# Designing a nanobody against tetratricopeptide repeat protein 32

The target is tetratricopeptide repeat protein 32 from oysters (Ostreidae), or possibly one domain of it. Its site is mostly helical, mixes aromatic, aliphatic and basic side chains, and includes the end of the chain.

Target sequence: MNLFIILGNRERSEKLALAFNNRGFLKYKAVDFDGAITDYTESLKLNTSSCITYYNRGTVLYRLSKFDDAIMDMKKALSLDPSFEPAQTGLRCAQQDRENKLKRGW

The binder is a 118-residue nanobody (VHH), starting as: QVQLVESGGGLVRPGGSLRLSCAASGSTDSILFMGWYRQAPGKQRELVARIFSNGRTNYADSVKGRFTISRDNAKNAVYLQMNSLKPEDTAVYYCNARLFGFIGEQYWGQGTQVTVSS

Here is the predicted structure of the unmutated complex.
């Protein structure tokens, strides 16, 4: 198998993954949360190791109060980079707000 | 950094109305939504209403149909029109802004007292 062909395909996948992540962020800023999640999910199909994209999807899920799903994405981001402070904060916030929701019913 | 300044609280009789205002300054381009929380004595702070940068709104069930949140984009201000006030609405009302960046980034005003009393 030709190394240049393999590297070229990987570079295309990474560029397309970046494009999906960037479009997802624009949708998040526009309050199109479902569209943002869809684009982040497509990005992660093309690059399964993007700490930042897991964090981004977890953030949108948190804004939707989908705390279990947000926790899963924050944990995945931290498994890829344990020192990534935004995901440490996101995990803590999602866990706290999930507990608060259970206590209050809202 | 975002700074929030509330105004409009006060004393009102049951059935009356008040309008709260909150002006935002600083890095307001980063605001995802602004809203109002309230805290009554002995209770936890609860969401009352919020308005997103695209104009969508959410309301607590206890205030639906009585309270209306609105936004003046030119002034970076939000308003809470509170009609048909009940004694149960008595609380300190806090303006809140959430940023789209880091999850932990939010800002609070100092609060304004609303008292609904006979």
């Amino acid at each position: 198998m030709n190394l240049f062909i393999i590297l070229g395909n990987r570079e295309r996948s990474e560029k397309l993954a970046l494009a999906f992540n960037n479009r997802g962020f624009l949708k998040y800023k526009a309050v199109d949360f479902d569209g943002a999640i869809t684009d982040y999910t497509e990005s992660l199909k093309l690059n399964t190791s993007s700490c930042i994209t897991y964090y981004n999807r977890g953030t949108v899920l948190y804004r939707l109060s989908k705390f279990d799903d947000a926790i899963m994405d924050m944990k995945k981001a931290l498994s890829l980079d344990p020192s990534f402070e935004p995901a440490q904060t996101g995990l803590r916030c999602a866990q706290q707000d999930r507990e608060n929701k259970l206590k209050r019913g809202w | 950094q975002v700074q929030l300044v509330e105004s409009g609280g006060g004393l009102v009789r049951p059935g009356g109305s008040l309008r709260l205002s909150c002006a935002a300054s600083g890095s307001t381009d980063s605001i995802l939504f602004m809203g109002w929380y309230r805290q009554a004595p002995g209770k936890q702070r609860e969401l009352v209403a919020r308005i997103f940068s695209n104009g969508r709104t959410n309301y607590a069930d206890s205030v639906k149909g009585r309270f209306t949140i609105s936004r003046d984009n030119a002034k970076n201000a939000v308003y809470l029109q509170m009609n048909s006030l009940k004694p149960e609405d008595t609380a300190v009302y806090y303006c809140n802004a959430r940023l789209f960046g880091f999850i932990g980034e939010q800002y609070w005003g100092q609060g304004t007292q609303v008292t609904v009393s006979s």

All structures and effects on binding described here are computational predictions, not measurements. Each candidate changes the template, meaning the best design so far. Numbering runs sequentially along each chain, without an antibody scheme, and residues belong to the binder unless marked as the target's.

## 1. Candidate S53V+R98E

Would you expect S53V+R98E to help this binder engage the target?

Prediction: Yes, it should help. In CDR3, R98 holds a positive charge near target R63, whereas E98 packs against that arginine and forms a salt bridge. Position 53 in CDR2 only grazes target V31 either way. Turning repulsion into attraction is the likelier explanation, though neither change is tested alone. Both enter the template.

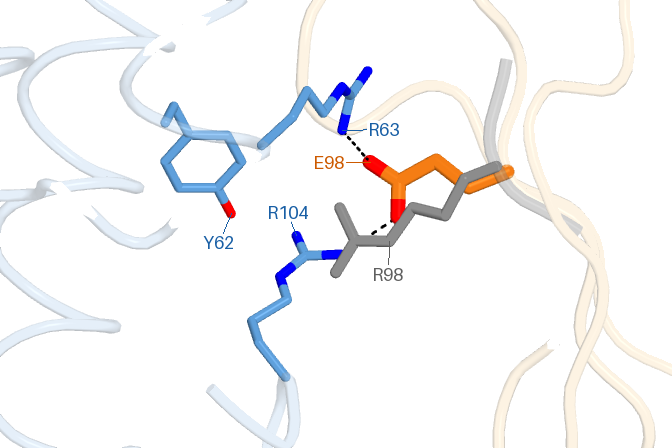
R98E near target Y62, R63 and R104, with the old side chain gray, the new one orange and target residues blue. Each close-up shows one of several predicted models, with close polar atoms joined by dashes; the text goes by what most predictions agree on, which may be fewer bonds.

## 2. Candidate L32I+N58W

Does L32I+N58W make this nanobody a weaker binder?

Prediction: No, binding is about the same. In CDR1, residue 32 trades target R63 for target Y28 and F33. In CDR2, W58 keeps the contact with target W106 and adds target G105. Elsewhere, R50 gains a hydrogen bond to the backbone of target R104 but nears its positive charge. Gains and losses may cancel, and the template stands.

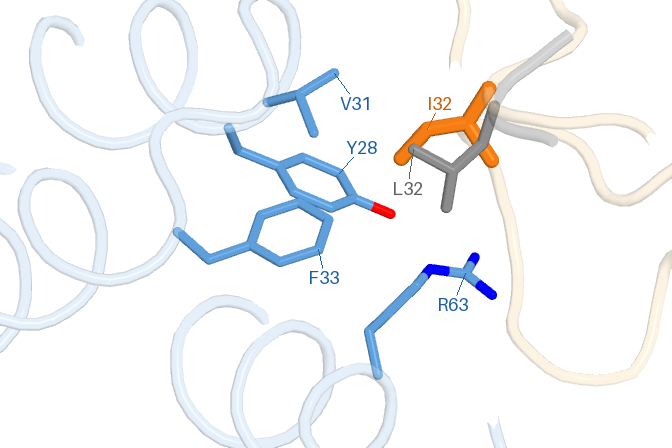
L32I with target Y28, V31, F33 and R63.

## 3. Candidate E98I

After E98I, does the nanobody bind more or less avidly?

Prediction: Less avidly, it seems. Isoleucine cannot form the glutamate's salt bridge to target R63, and the binder can no longer be placed reliably. This suggests that the negative charge matters, and E98 stays.

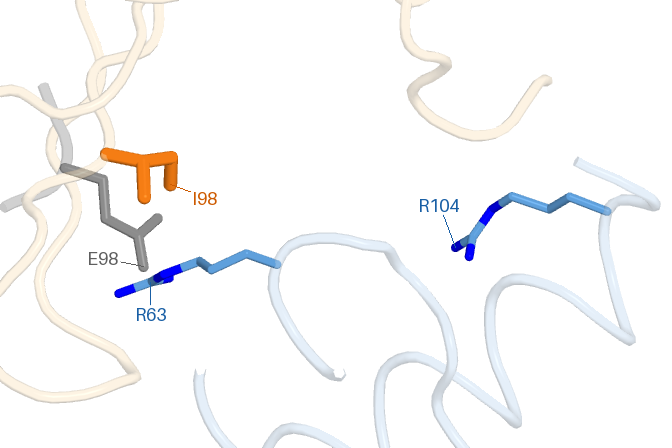
E98I with target R63 and R104.

## 4. Candidate F52D

Does F52D strengthen the binder's hold on the target?

Prediction: No, binding gets weaker. F52 in CDR2 rests against target V31 and F33, while the aspartate variant has no dependable binding position. A small charged group probably suits this hydrophobic patch poorly, and F52 stays.

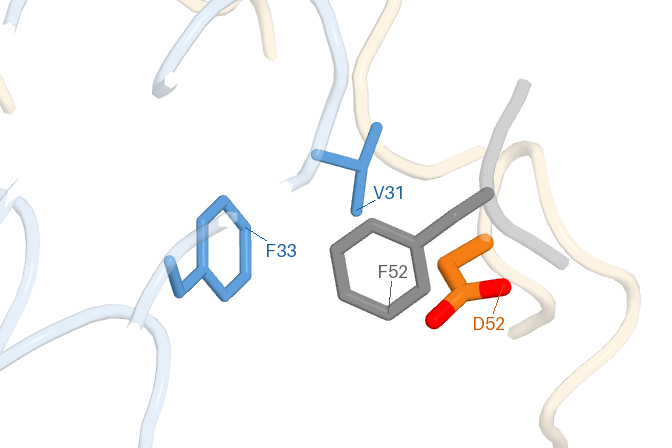
F52D with target V31 and F33.

## 5. Candidate F52I+I103V

In which direction does F52I+I103V shift affinity?

Prediction: Downward; affinity likely drops sharply. The pair removes the ring lying on target V31 and F33 and shortens I103 in CDR3, which touches target T59, Y62, G90 and C93. No clear bound arrangement emerges. Poorer packing at either spot could be responsible, and neither change is kept.

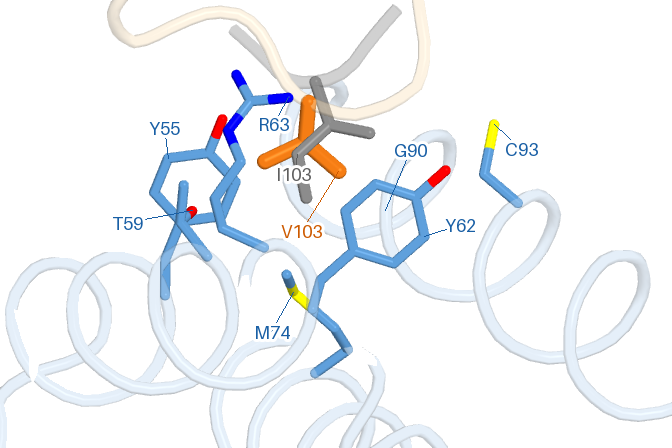
I103V with target Y55, T59, Y62, G90 and C93 among its neighbours.

## 6. Candidate L32I+R50G

Would you expect L32I+R50G to help engagement?

Prediction: No, it should hinder it. Residue 32 again leaves target R63 for target Y28 and F33, and E98 stops packing against that arginine. In CDR2, glycine gives up the contact of R50 with target W106. Either change may contribute, and both are dropped.

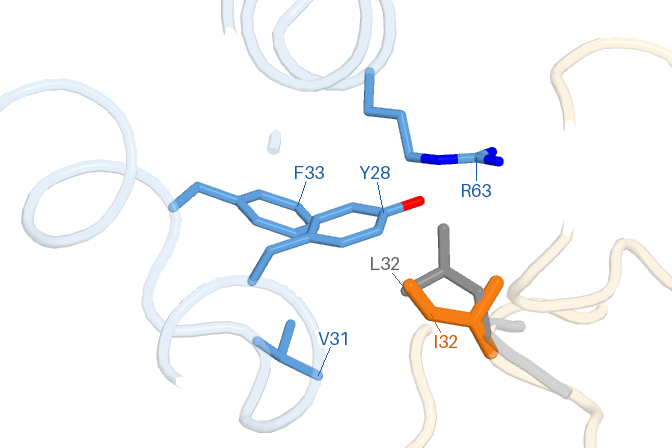
L32I beside target Y28, V31, F33 and R63.

## 7. Candidate L99I+G104E

Does L99I+G104E make this a weaker binder?

Prediction: Yes, much weaker. In the template, the L99 backbone hydrogen-bonds to target R63, while G104 has no lasting contact. The variant's placement is too uncertain to reveal new contacts. Branching near the backbone or losing a flexible glycine might distort CDR3. The template stands.

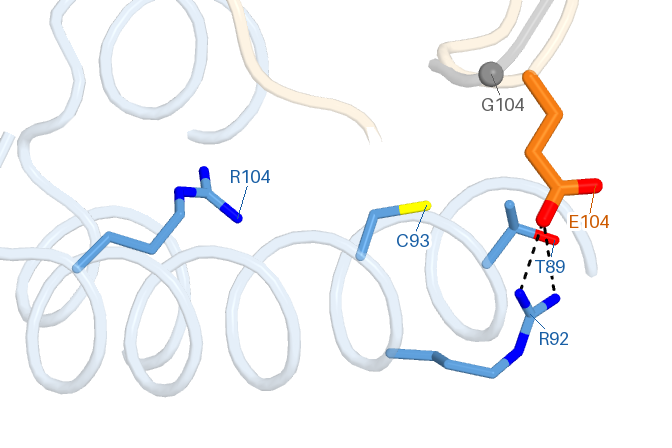
G104E with target T89, R92, C93 and R104.

## 8. Candidate N58M+I103N

After N58M+I103N, is binding more or less avid?

Prediction: Less avid, it seems. M58 still touches target W106, but polar N103 loses the isoleucine's packing and its backbone hydrogen bond to target Y55. The binder shifts, with F102 taking over that bond and F52 leaving target F33. Lost hydrophobic contact at 103 is a plausible cause. Neither change is kept.

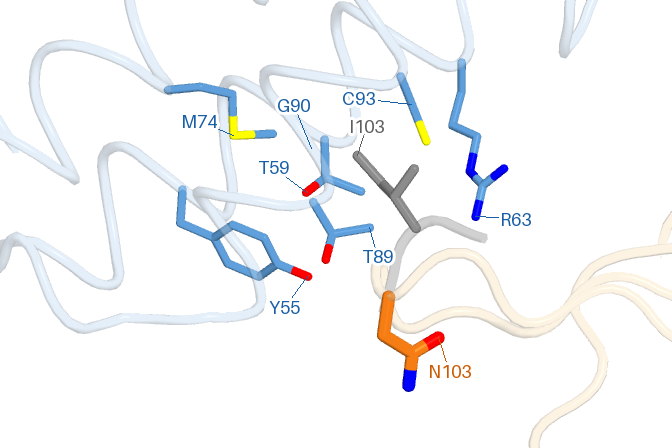
I103N with nearby target residues including Y55, T59, G90 and C93.

## 9. Candidate F100Y

Does F100Y strengthen the binder's hold?

Prediction: Yes, greatly. This CDR3 residue keeps its packing against target Y28 and K29 and its backbone hydrogen bond to target Y28, and now also reaches target F25. Nearby, L32 gains target Y28, and the binder's own F33 meets target R63. The added hydroxyl has no evident bonding partner, so it may act by seating the ring better. Y100 joins the template.

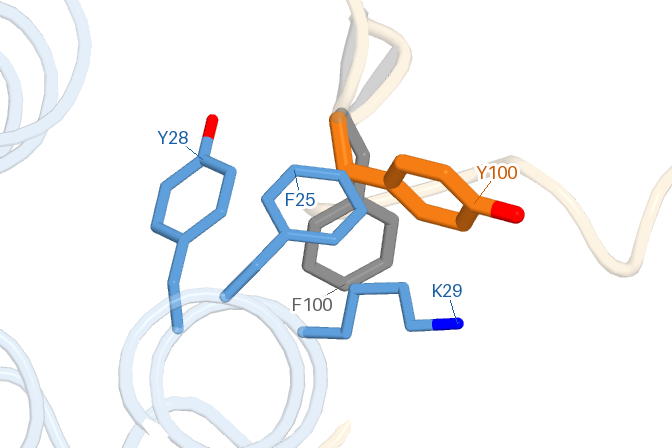
F100Y with target F25, Y28 and K29.

## 10. Candidate Y59I+F102Y

Which way does Y59I+F102Y shift affinity?

Prediction: Upward; affinity likely rises. Residue 59 in CDR2 still hydrogen-bonds through its backbone to target W106, and residue 102 in CDR3 still lies against target Y55 and P86. D61 loses target G105 and L99 loses its bond to target R63, so the contacts do not explain the gain. Both changes are carried forward.

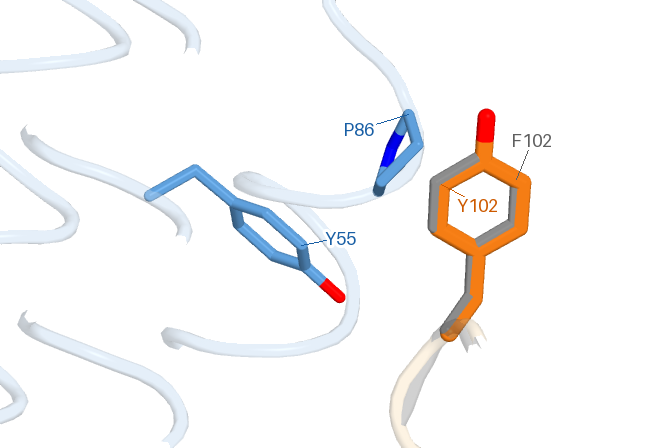
F102Y with target Y55 and P86.

## 11. Candidate L32V+I103W

Would you expect L32V+I103W to help the binder engage?

Prediction: No, it should hinder engagement severely. Valine shortens a side chain touching target Y28 and R63, while tryptophan may be too bulky for the space beside target T59, Y62 and C93. Without a trustworthy model of the complex, both explanations remain tentative. The template stands.

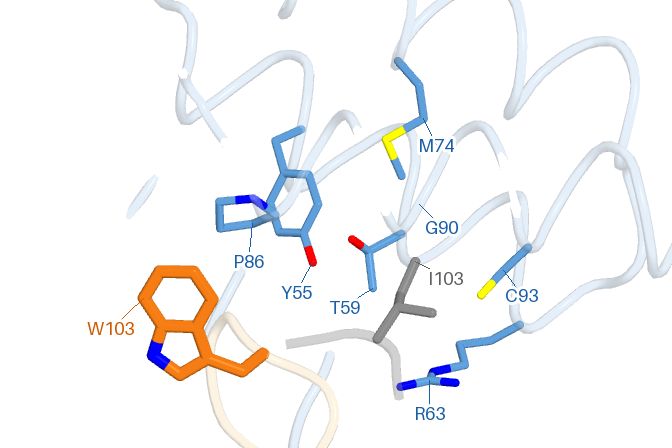
I103W laid onto the template's pose, near target Y55, T59, G90 and C93.

## 12. Candidate N54G+I103T

Does N54G+I103T make this a weaker binder?

Prediction: Yes, far weaker. Glycine removes the CDR2 side chain touching target V31, and threonine puts a smaller, more polar group where I103 meets target T59, Y62 and C93. The binder finds no convincing placement, and either loss could be the reason. Both changes are dropped.

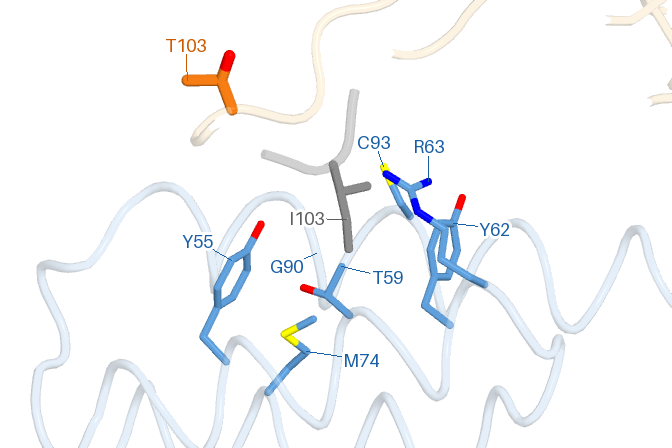
I103T laid onto the template's pose, near target Y55, T59, Y62 and C93.

## 13. Candidate L32F+Y100D

After L32F+Y100D, does the nanobody bind more or less avidly?

Prediction: Less avidly, it seems. F32 keeps the leucine's contacts and adds target K29, V31 and F33. D100 forms a salt bridge with target K29 but gives up the tyrosine's packing and backbone hydrogen bond. The new contacts apparently cannot make up for those lost, and the template stands.

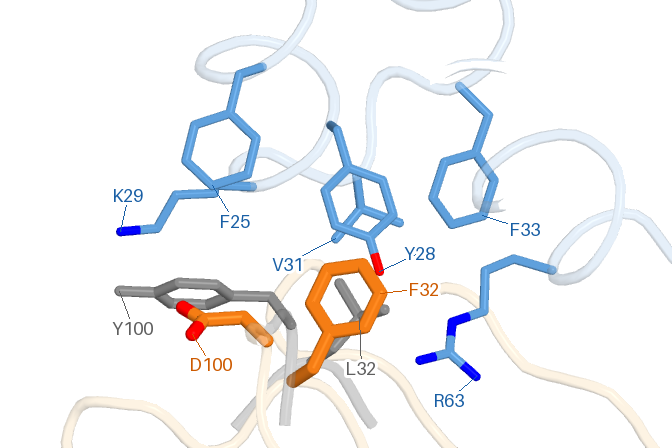
L32F+Y100D with target F25, Y28, K29, V31, F33 and R63.

## 14. Candidate L32I

Does L32I alone strengthen the binder's hold?

Prediction: No, binding gets weaker. Isoleucine keeps target Y28 but exchanges target R63 for target F33, while L99 regains its backbone bond to target R63. Leucine and isoleucine are similarly hydrophobic, so shape probably makes the difference. L32 stays.

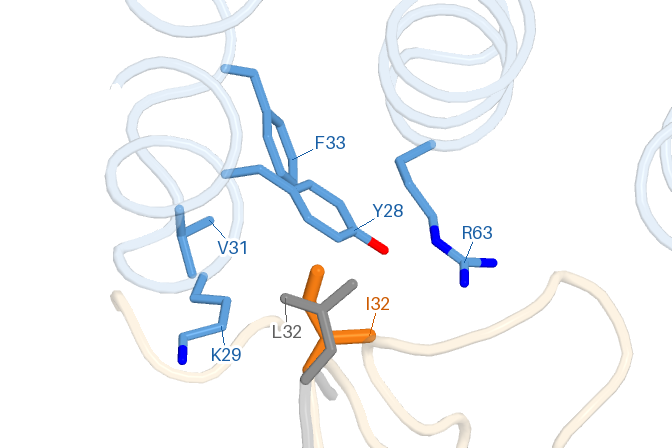
L32I with target Y28, K29, V31, F33 and R63.

## 15. Candidate F52R

In which direction does F52R shift affinity?

Prediction: Downward; affinity likely drops steeply. Arginine replaces the ring covering target V31 and F33, leaving the binding position uncertain. Since aspartate also fares poorly here, the patch appears to disfavor charge of either sign. F52 stays.

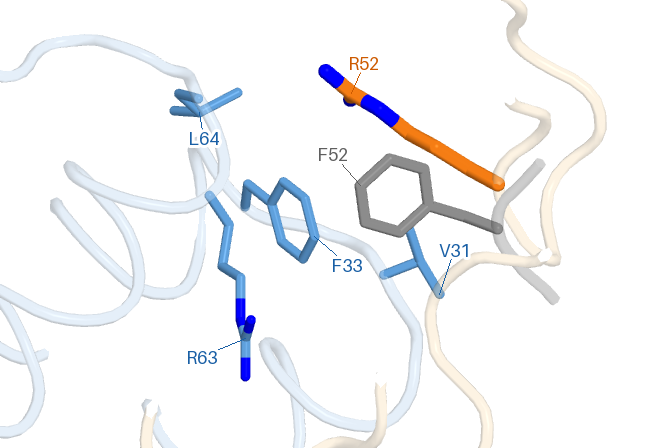
F52R with target V31, F33, R63 and L64.

## 16. Candidate Y100F

Would you expect Y100F to help engagement?

Prediction: No, it should hinder it greatly. Phenylalanine still touches target Y28 and K29, but the contact with target F25 and the backbone bond to target Y28 disappear. Binder F33 also leaves target R63. This largely mirrors candidate 9 and supports a role for the hydroxyl. Y100 stays.

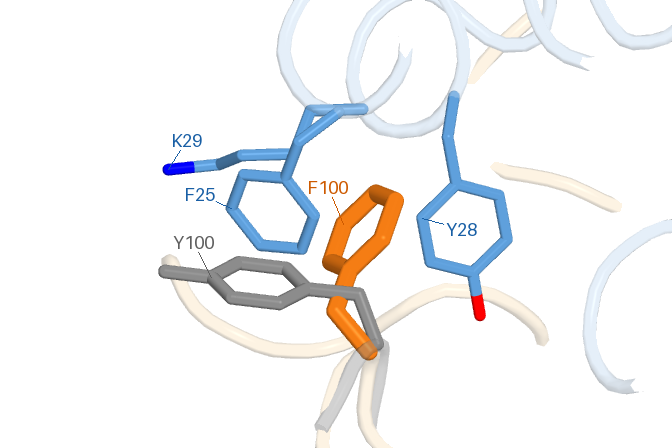
Y100F with target F25, Y28 and K29.

## 17. Candidate N58E

Does N58E make this a weaker binder?

Prediction: Yes, much weaker. N58 rests on target W106, but glutamate makes no consistent contact, and framework L47 loses target R104 and W106. Tryptophan and methionine at 58 both keep touching target W106, so charge seems a likelier problem than size. N58 stays.

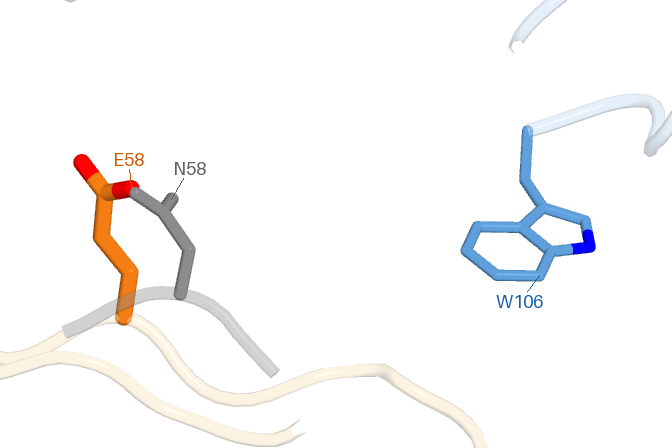
N58E with target W106.

## 18. Candidate N96M

After N96M, is binding more or less avid?

Prediction: More avid, it seems. Neither residue at this CDR3 position touches the target consistently, so contacts do not explain the gain. Methionine might support the loop from within the nanobody. M96 joins the template.

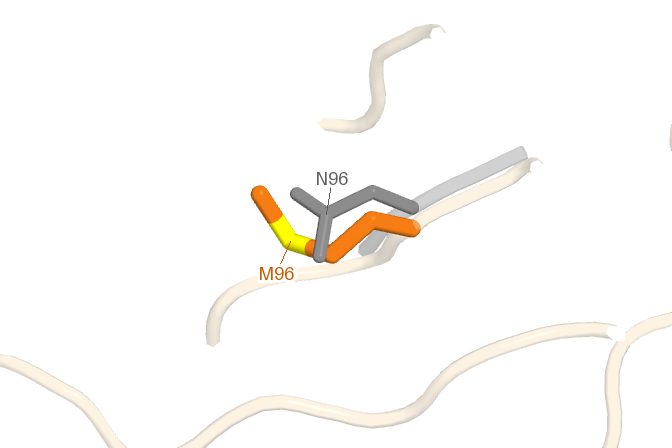
N96M, with no target residue close enough to be drawn.

## 19. Candidate F52E

Does F52E strengthen the binder's hold?

Prediction: No, binding gets far weaker. With glutamate replacing the ring against target V31 and F33, no reliable complex emerges. As with aspartate and arginine, a charged group probably cannot substitute for hydrophobic packing. F52 stays.

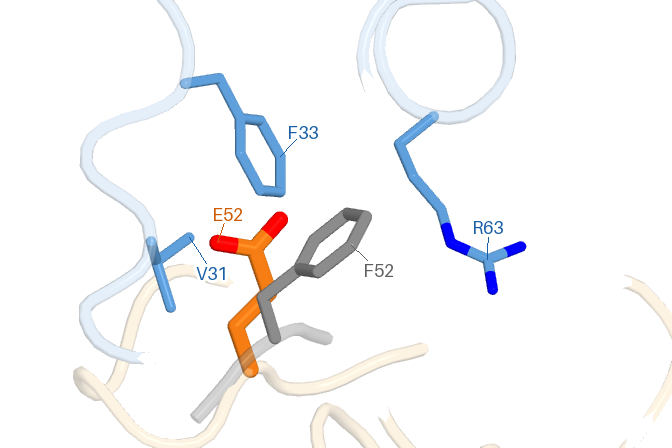
F52E with target V31, F33 and R63.

## The resulting design

The best design carries S53V+Y59I+N96M+R98E+F100Y+F102Y. It is predicted to bind far better than the starting nanobody, and its interface is modelled with confidence.

Final sequence: QVQLVESGGGLVRPGGSLRLSCAASGSTDSILFMGWYRQAPGKQRELVARIFVNGRTNIADSVKGRFTISRDNAKNAVYLQMNSLKPEDTAVYYCMAELYGYIGEQYWGQGTQVTVSS

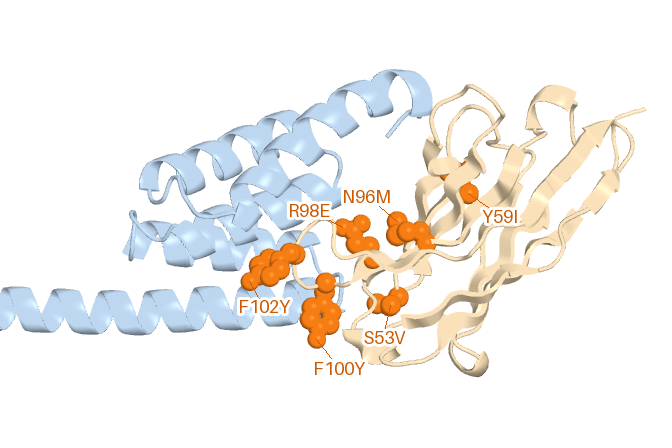
The final complex, with the target pale blue, the binder pale orange and side chains that differ from the start as orange spheres.

## What does this target want from a binder?

The predictions favor a CDR3 with glutamate at 98 to pair with target R63, and tyrosine at 100 against target F25, Y28 and K29. They also appear to favor isoleucine at 103 against target T59, Y62 and C93, although every replacement there comes with a second change.

In the other loops, they favor leucine at 32 against target Y28 and R63, phenylalanine at 52 over target V31 and F33, and an uncharged residue at 58 beside target W106. M96 seems to help indirectly, while V53, I59 and Y102 are supported only as members of pairs.

The predictions argue against charge at 52, glutamate at 58, isoleucine at 32 or 98, and resizing or adding polarity at 103. Even conservative swaps call for care, since removing just the hydroxyl of Y100 carries a large predicted cost.